A tryptophan at the very end of the target chain marks one edge of this site on IalB, an invasion protein from Devosia. Beside it lie a sheet bearing a second tryptophan and several acidic loops. All structures and binding effects described here were predicted by computation, and none was measured.

Target sequence: MQRLAFSVAGLILLVSPVSAQDPFELVPQQDGATACWQRVYDEGHLAAHPRQSVTTMTFAAGFYAHDEPEPEDAGLTLFGMTVTLRDGTKGYTSGGCWPGEGGLLRCGVDCDGGGVAVSAARNGGLLIDLEATGYIRMEGECGSDGEAESFSLEPGADDRQFRLPVADAKACKGLLPVW

Starting minibinder, 63 residues: QFSEYIFKYMSLRKLQKEQRKLKDEFLKNGLDEEEYAAYKKEFKRALFEKFKEFREQAEEEEQ

This is the structural model for those sequences.
């Protein structure tokens, strides 16, 4: 009798257990948790997509808790990212991630460095969208726009989105702060 | 502290990119475990402050 009336309470219970999982967790919300994704495009793919400049993309994310966490500010999510281009150019960038508009995760580079929109893909993979931001700055330092080693990765004709499978942590070595 | 002075002038991007290099250089100077623990704490504090500044600026630009 009360069990049927508690179908309403069952609805409440359904909400409670699911709310323990954050749908935007790029990485577990535990201090020092990390995740790594990498795509190495094979020769067949690159031959079929001659206007794609990116040949390899590696993306690392880590969660870094505050020493004294607050309910609204438990820590931060940082990312590090590398690319290799067809001409052999390699680039590194880094920054932070937070919830953006439209339910996507925004990962940005400071000093007007642009960024990417990030979402989950199947099998724990990652979808990286460069078109929403229009560019991400690789290499360089703040205030040195266009100097020696800096360049911007732009979507162009065929570098708009990248689907990255889960990768072994070794692939992301050196991309994130350690302590 | 020496480590606090260095981190104060680095951007978020610089802190993240150079962290391993800075750690290795710090350890080469022969500092003990207590000094290294202080270095880690100050680096983490600087990183959090720079990220907070960056996020606040980025969110203001989106308004």
């Amino acid at each position: 009798m009360q069990r049927l009336a508690f179908s309403v309470a069952g609805l409440i219970l359904l909400v409670s257990p699911v709310s323990a999982q954050d749908p935007f967790e790029l990485v577990p919300q535990q201090d020092g948790a990390t995740a790594c994704w990498q795509r190495v495009y094979d020769e067949g793919h690159l031959a079929a997509h001659p206007r794609q400049s990116v040949t390899t993309m590696t993306f690392a994310a880590g969660f870094y808790a505050h020493d004294e966490p607050e309910p609204e500010d438990a820590g931060l999510t940082l990312f590090g990212m590398t690319v290799t281009l067809r001409d052999g150019t390699k680039g590194y960038t880094s920054g932070g991630c937070w919830p953006g508009e439209g339910g996507l995760l925004r990962c940005g580079v400071d000093c007007d460095g642009g960024g990417v929109a990030v979402s989950a893909a199947r099998n724990g993979g990652l979808l990286i969208d460069l078109e929403a931001t229009g560019y991400i700055r690789m290499e360089g330092e703040c205030g040195s726009d266009g100097e020696a080693e800096s360049f911007s990765l732009e979507p162009g004709a065929d570098d708009r989105q990248f689907r990255l499978p889960v990768a072994d942590a070794k692939a992301c070595k050196g991309l994130l702060p350690v302590w | 502290q020496f480590s606090e002075y260095i981190f104060k002038y680095m951007s978020l991007r610089k802190l993240q990119k150079e962290q391993r290099k800075l750690k290795d250089e710090f350890l080469k100077n022969g500092l003990d475990e207590e000094e290294y623990a202080a270095y880690k704490k100050e680096f983490k504090r600087a990183l959090f402050e720079k990220f907070k500044e960056f996020r606040e600026q980025a969110e203001e630009e989106e308004q």

The binder's second helix ran from the target's Asp110 and Glu139 loops to its tail, while the third helix spanned the sheet from Trp179 to Trp98. This starting design served as the first lead.

## Design 1: S11M/Q19I

Binder Ser11, in a loop, touched target Cys142, while Gln19 in helix 2 rested against Pro177 and Val178 and hydrogen-bonded to the latter's backbone. Changing both gave a much poorer predicted binder. It could not be placed reliably on the target, so contacts cannot show which hydrophobic replacement was responsible.

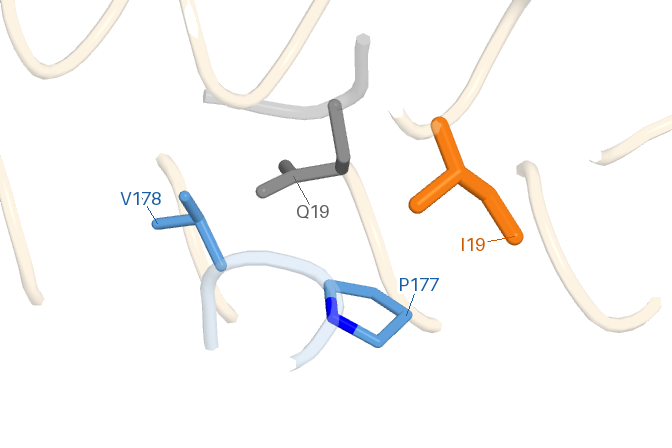
Q19I near Pro177 and Val178, with the old side chain gray, the new one orange and target residues blue. These views use one predicted model apiece and draw its polar contacts as dashes; some don't hold up in repeat predictions, and the text doesn't count them.

## Design 2: L12N/R13D

In helix 2, Leu12 hydrogen-bonded through its backbone to target Asp110. Its neighbor Arg13 formed a salt bridge with Asp110 and bonded to the Asp110 and Glu139 backbones. This variant was a far poorer predicted binder, with no dependable pose. An aspartate facing acidic loops was plausibly repelled, though L12N may have contributed.

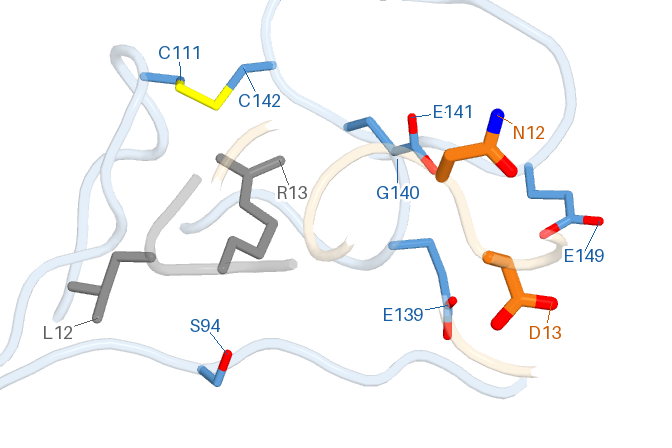
L12N/R13D laid onto the earlier pose, near target Ser94, Cys111, Glu139 and Glu141.

## Design 3: R13H/K14H

The binder's Arg13 and Lys14 formed salt bridges with target Asp110 and Glu141, respectively. Two histidines made an about equally good predicted binder, and the lead stood. His14 had no lasting contact, but His13 lay along target Tyr92, Thr93 and Ser94, hydrogen-bonding to Ser94. These strand contacts may have offset the lost charge pairs.

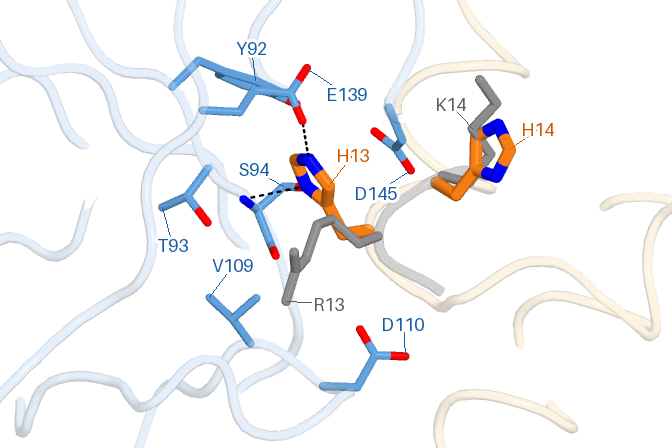
R13H/K14H with target Tyr92, Thr93, Ser94, Asp110 and Glu139.

## Design 4: F54L

Phe54 in binder helix 3 sat against target Trp98, Gly108, Val109 and Asp110. Leucine yielded a better predicted binder, which became the current lead. Leu54 kept all those partners but Val109, which binder Arg13 now touched, and binder Phe51 reached Cys97. The smaller side chain perhaps let the helices settle more comfortably.

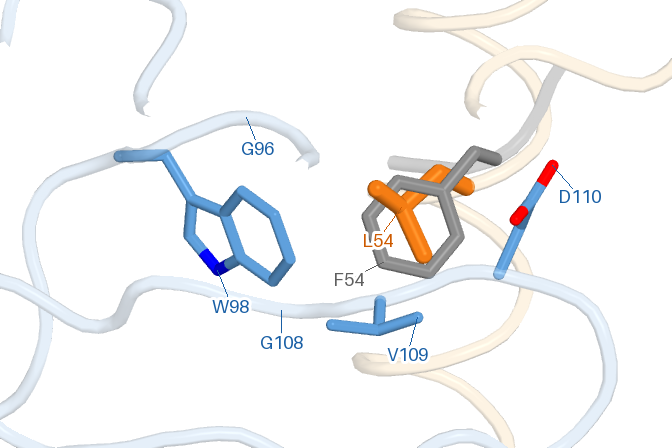
F54L beside target Trp98, Gly108, Val109 and Asp110.

## Design 5: R13L

In the current lead, Arg13 touched target Val109, paired with Asp110 and bonded to the Glu139 backbone. With leucine there, the design was a much poorer predicted binder. No reliable pose emerged, probably because leucine offers this polar patch neither charge nor side-chain hydrogen bonds.

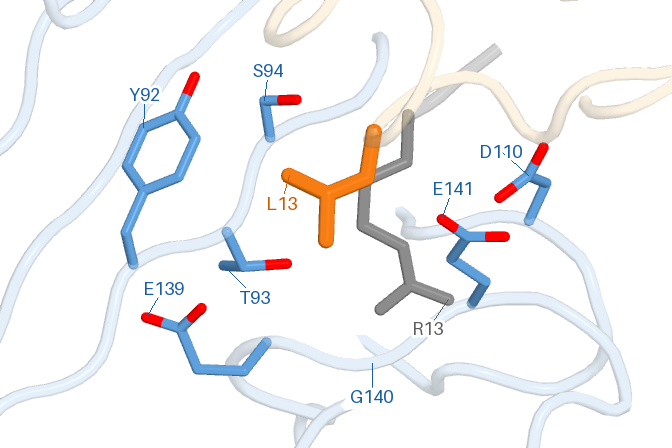
R13L among target Tyr92, Ser94, Asp110 and Glu139.

## Design 6: R13L/A58F

This design replaced Arg13, the partner of target Asp110, together with Ala58, which met target Trp98 from helix 3. It was a far poorer predicted binder than the current lead and lacked a credible placement. The added ring evidently could not make up for R13L.

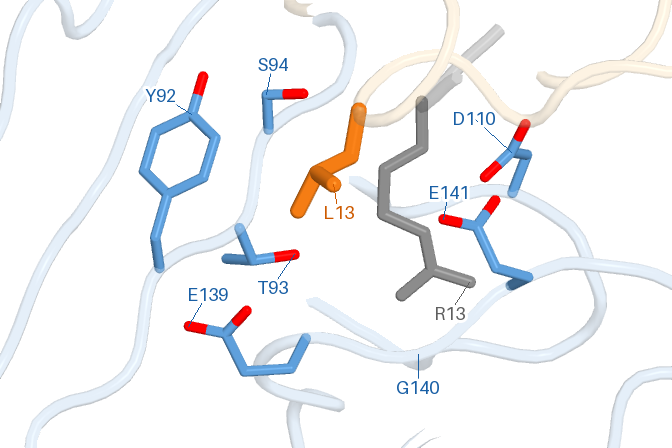
The R13L change of this pair, near target Tyr92, Asp110 and Glu139.

## Design 7: R13L/Q16V

Besides removing Arg13's salt bridge, this pair changed Gln16 in helix 2, which touched target Leu78, Ser94, Gly95 and Pro177 and bonded to the Gly95 backbone. The result was a poorer predicted binder. Leu13 lay along target Tyr92 to Ser94, and Val16 met Ser94 and Pro177. The loss was smaller than with R13L alone, suggesting that valine partly compensated.

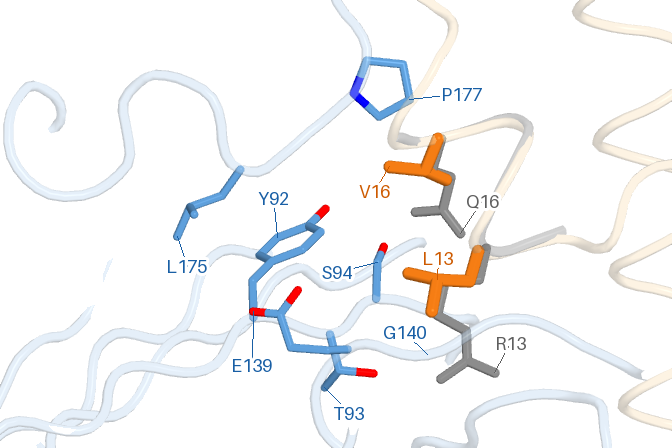
R13L/Q16V with target Tyr92, Thr93, Ser94 and Pro177.

## Design 8: R13Y/Q19A

Binder Arg13 engaged the acidic loops, and Gln19 held the target's tail at Pro177 and Val178. Replacing them produced a better predicted binder, and both changes joined F54L in the current lead.

Tyr13 spread across target Tyr92, Thr93 and Glu139 to Glu141, keeping its backbone bond to Asp110. Ala19 nestled against Pro177 and Trp179, bonding backbone to backbone with Val178, and binder Arg20 gained contacts with Tyr92 and Gly174. A broad polar ring and a closer approach to the tail could both have helped, but neither change was tried alone.

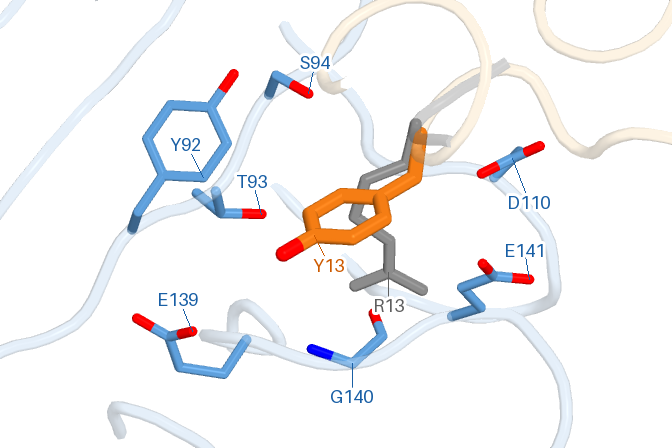
R13Y with target Tyr92, Thr93, Asp110 and Glu139 to Glu141.

## Design 9: R20N

From helix 2, Arg20 lay against target Tyr92 and Gly174 to Leu176, hydrogen-bonding to the Gly174 backbone. Asparagine made this a much poorer predicted binder. Asn20 bonded to target Val178 instead, and binder Ala19 lost its own bond there. The shorter side chain apparently could not bridge strand and tail.

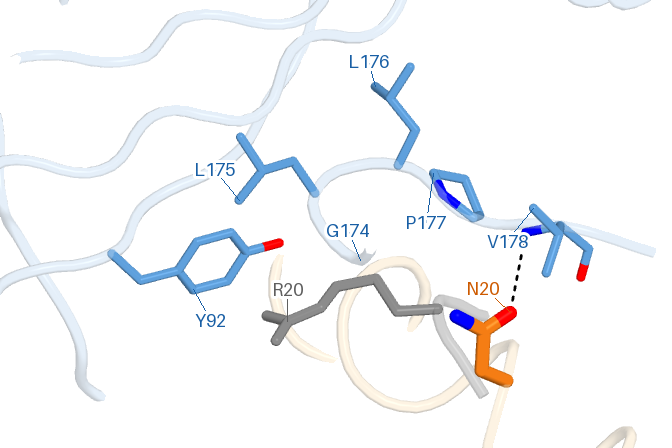
R20N beside target Tyr92 and Gly174 to Val178.

## Design 10: K17R

Lys17, in helix 2, had no persistent target contact in the current lead. The arginine version was a far poorer predicted binder. Arg17 found no steady partner either, so the contacts leave this result unexplained.

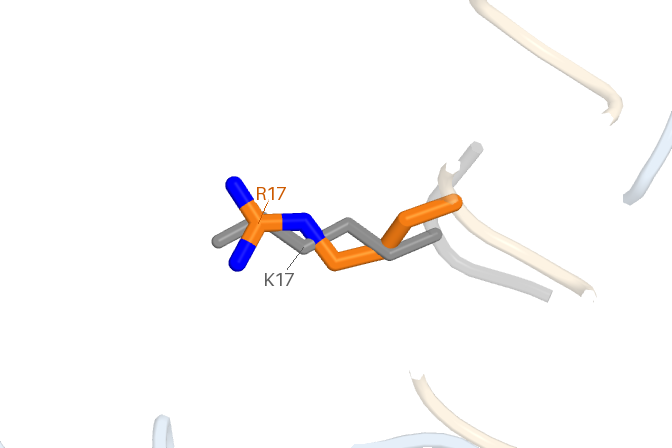
K17R, with no target residue close enough to be drawn.

## Design 11: R20N/A58F

Binder Arg20 linked target Tyr92 to the tail, while Ala58 touched Trp98. Together the changes gave a much poorer predicted binder. Phe58 reached target Trp98 and Gly108, and Asn20 bonded to the Leu176 and Val178 backbones, but binder Ala19 again lost its backbone bond. R20N was probably enough to cause the decline.

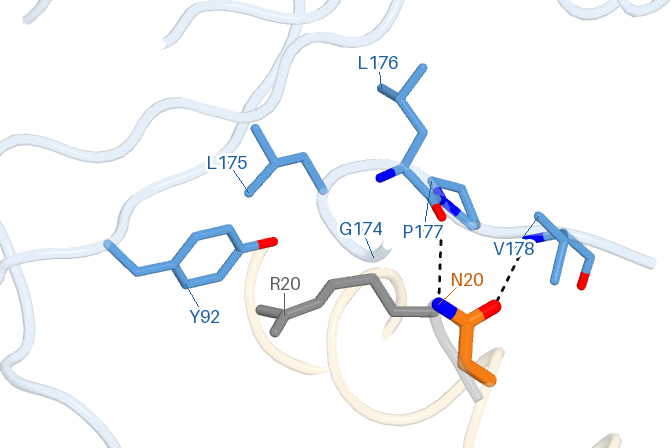
The R20N change of this pair, near target Tyr92, Leu176 and Val178.

## Design 12: K14Q/R20N

Here the changes fell on binder Lys14, which touched target Glu141, and on Arg20 at Tyr92 and the tail. A poorer predicted binder resulted. Gln14 hydrogen-bonded to Glu141, while Asn20 again turned to Leu176 and Val178. The drop was milder than for R20N alone, possibly thanks to the glutamine's new bond.

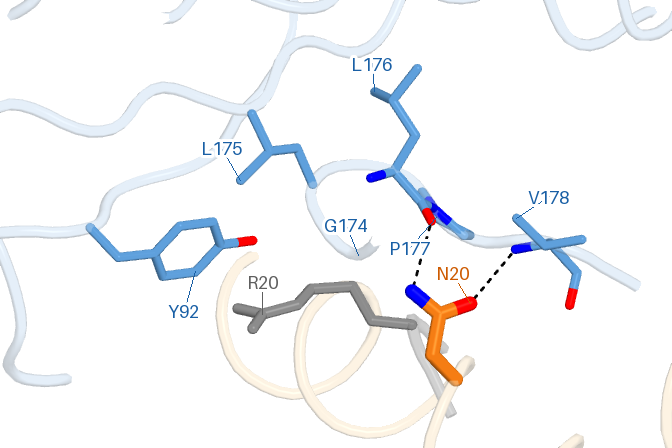
R20N with target Tyr92, Gly174, Leu176 and Val178.

## Design 13: A58F

Binder Ala58 contacted only target Trp98. With phenylalanine, the design was about as good a predicted binder as the current lead, which stayed. Phe58 added target Gly108 and Gly114 to its contacts, so there seemed to be room for a ring but little reward.

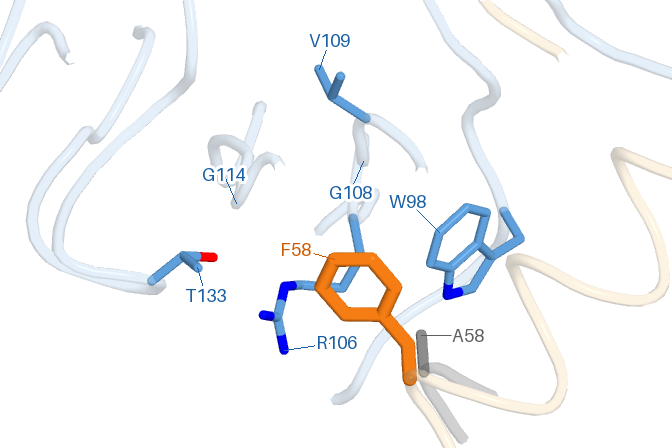
A58F near target Trp98, Arg106, Gly108 and Gly114.

## Design 14: Y13L/R20N

Binder Tyr13 and Arg20 both touched target Tyr92, extending to the Glu139 loop and the tail, respectively. Exchanging them left a far poorer predicted binder. Leu13 missed Gly140, Glu141 and the bond to Asp110, Asn20 held only Val178, and binder Gln16 lost several sheet contacts. Helix 2 appeared to have loosened along its length.

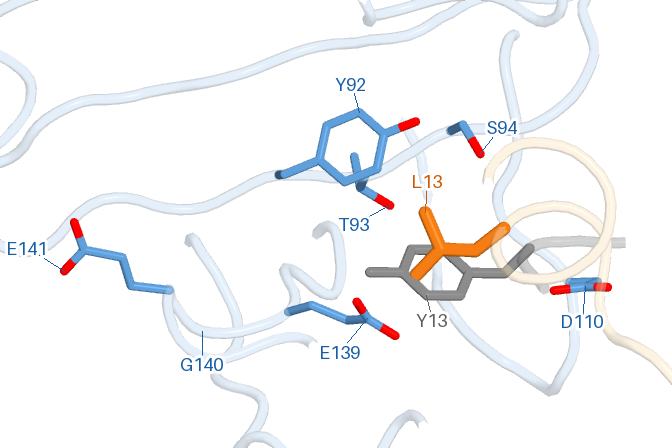
Y13L with target Tyr92, Thr93, Asp110 and Glu139 to Glu141.

## Design 15: L12Y

Binder Leu12 was tucked against target Gly95 and Asp110, its backbone bonded to the latter. Tyrosine gave a much poorer predicted binder, for which no trustworthy pose was found. The ring may have been too large for a spot so near the target's backbone.

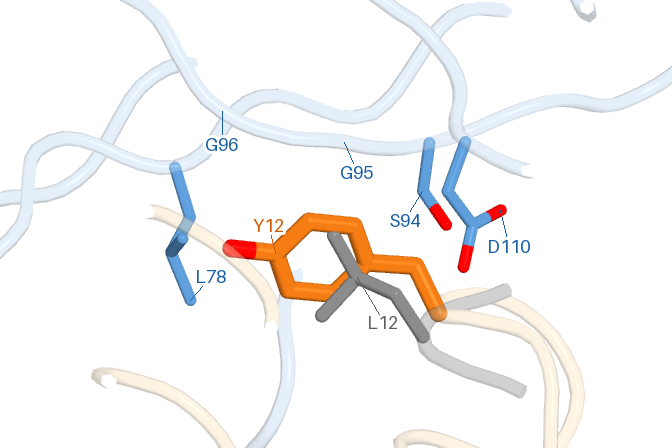
L12Y near target Leu78, Ser94, Gly95 and Asp110.

## Design 16: L12F

The same leucine, at target Gly95 and Asp110, next became phenylalanine. This too was a far poorer predicted binder. Phe12 kept those contacts and added Ser94, but binder Tyr13 lost Thr93, Gly140 and Glu141. Bulk that displaced the helix would explain both aromatic results better than tyrosine's hydroxyl would.

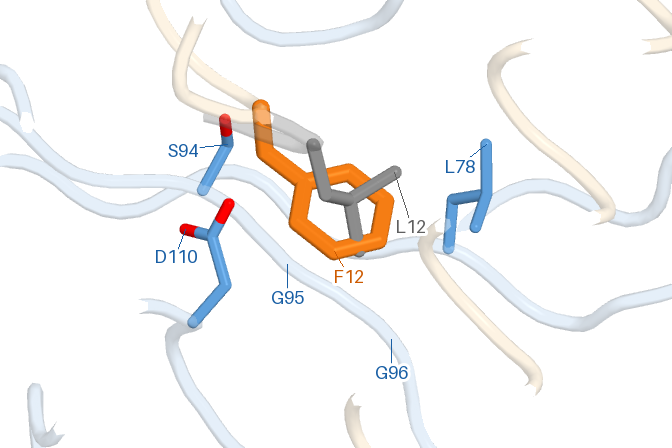
L12F near target Ser94, Gly95, Gly96 and Asp110.

## Design 17: Q16V/L47I

Binder Gln16 touched target Leu78, Ser94 and Gly95 and bonded to the Phe79 and Gly95 backbones. Leu47, in helix 3, met target Leu76, Leu78 and Trp179. The pair made a better predicted binder and took over as the current lead.

Val16 fitted against target Leu78, Ser94 and Pro177, and Ile47 retained Leu78 and Trp179. Binder Tyr13 gained a backbone bond to Ser94, and Lys17 reached Tyr92. Compact hydrophobic packing may have outweighed the lost glutamine bonds. Design 7 hinted at a role for valine, but these changes were not separated here.

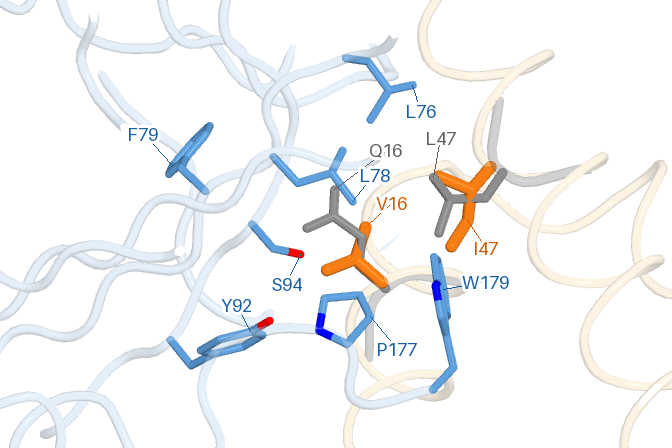
Q16V/L47I with target Leu76, Leu78, Ser94, Pro177 and Trp179.

## What the predictions favored

Design 17 was the best overall. Carrying R13Y/Q16V/Q19A/L47I/F54L, it was a far better predicted binder than the start, with a confidently modelled interface.

Final sequence: QFSEYIFKYMSLYKLVKEARKLKDEFLKNGLDEEEYAAYKKEFKRAIFEKFKELREQAEEEEQ

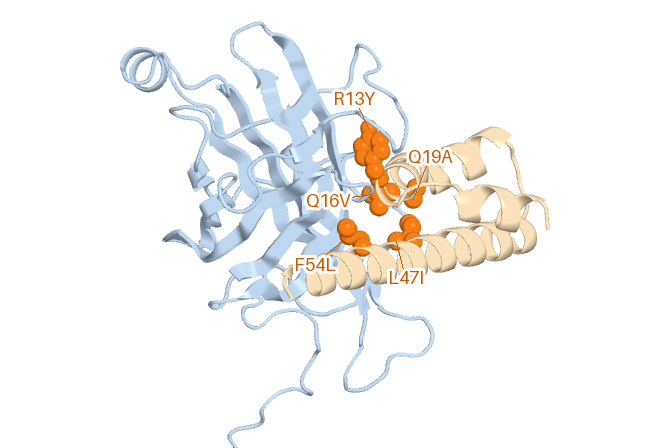
The final complex, with the target pale blue, the binder pale orange and side chains that differ from the start as orange spheres.

On helix 3, the predictions favored a hydrophobic face: Ile47 at target Leu78 and Trp179, and leucine over phenylalanine at position 54 beside Trp98. Binder Phe48 and Phe51 covered the sheet, flanked by salt bridges from Lys44 and Glu62 to target Asp67 and Arg106, although none of these was varied. Position 58 accepted either alanine or phenylalanine.

On helix 2, they favored leucine at 12 and a side chain able to donate hydrogen bonds at 13, where the best design had tyrosine between target Tyr92 and the Glu139 loop. Small residues at 16 and 19, each adopted alongside another change, sat close to the target's tail, and a long arginine at 20 tied that tail to the sheet. The changes to avoid were aromatic rings at 12, leucine and probably aspartate at 13, asparagine at 20 and, for reasons the contacts did not reveal, arginine at 17.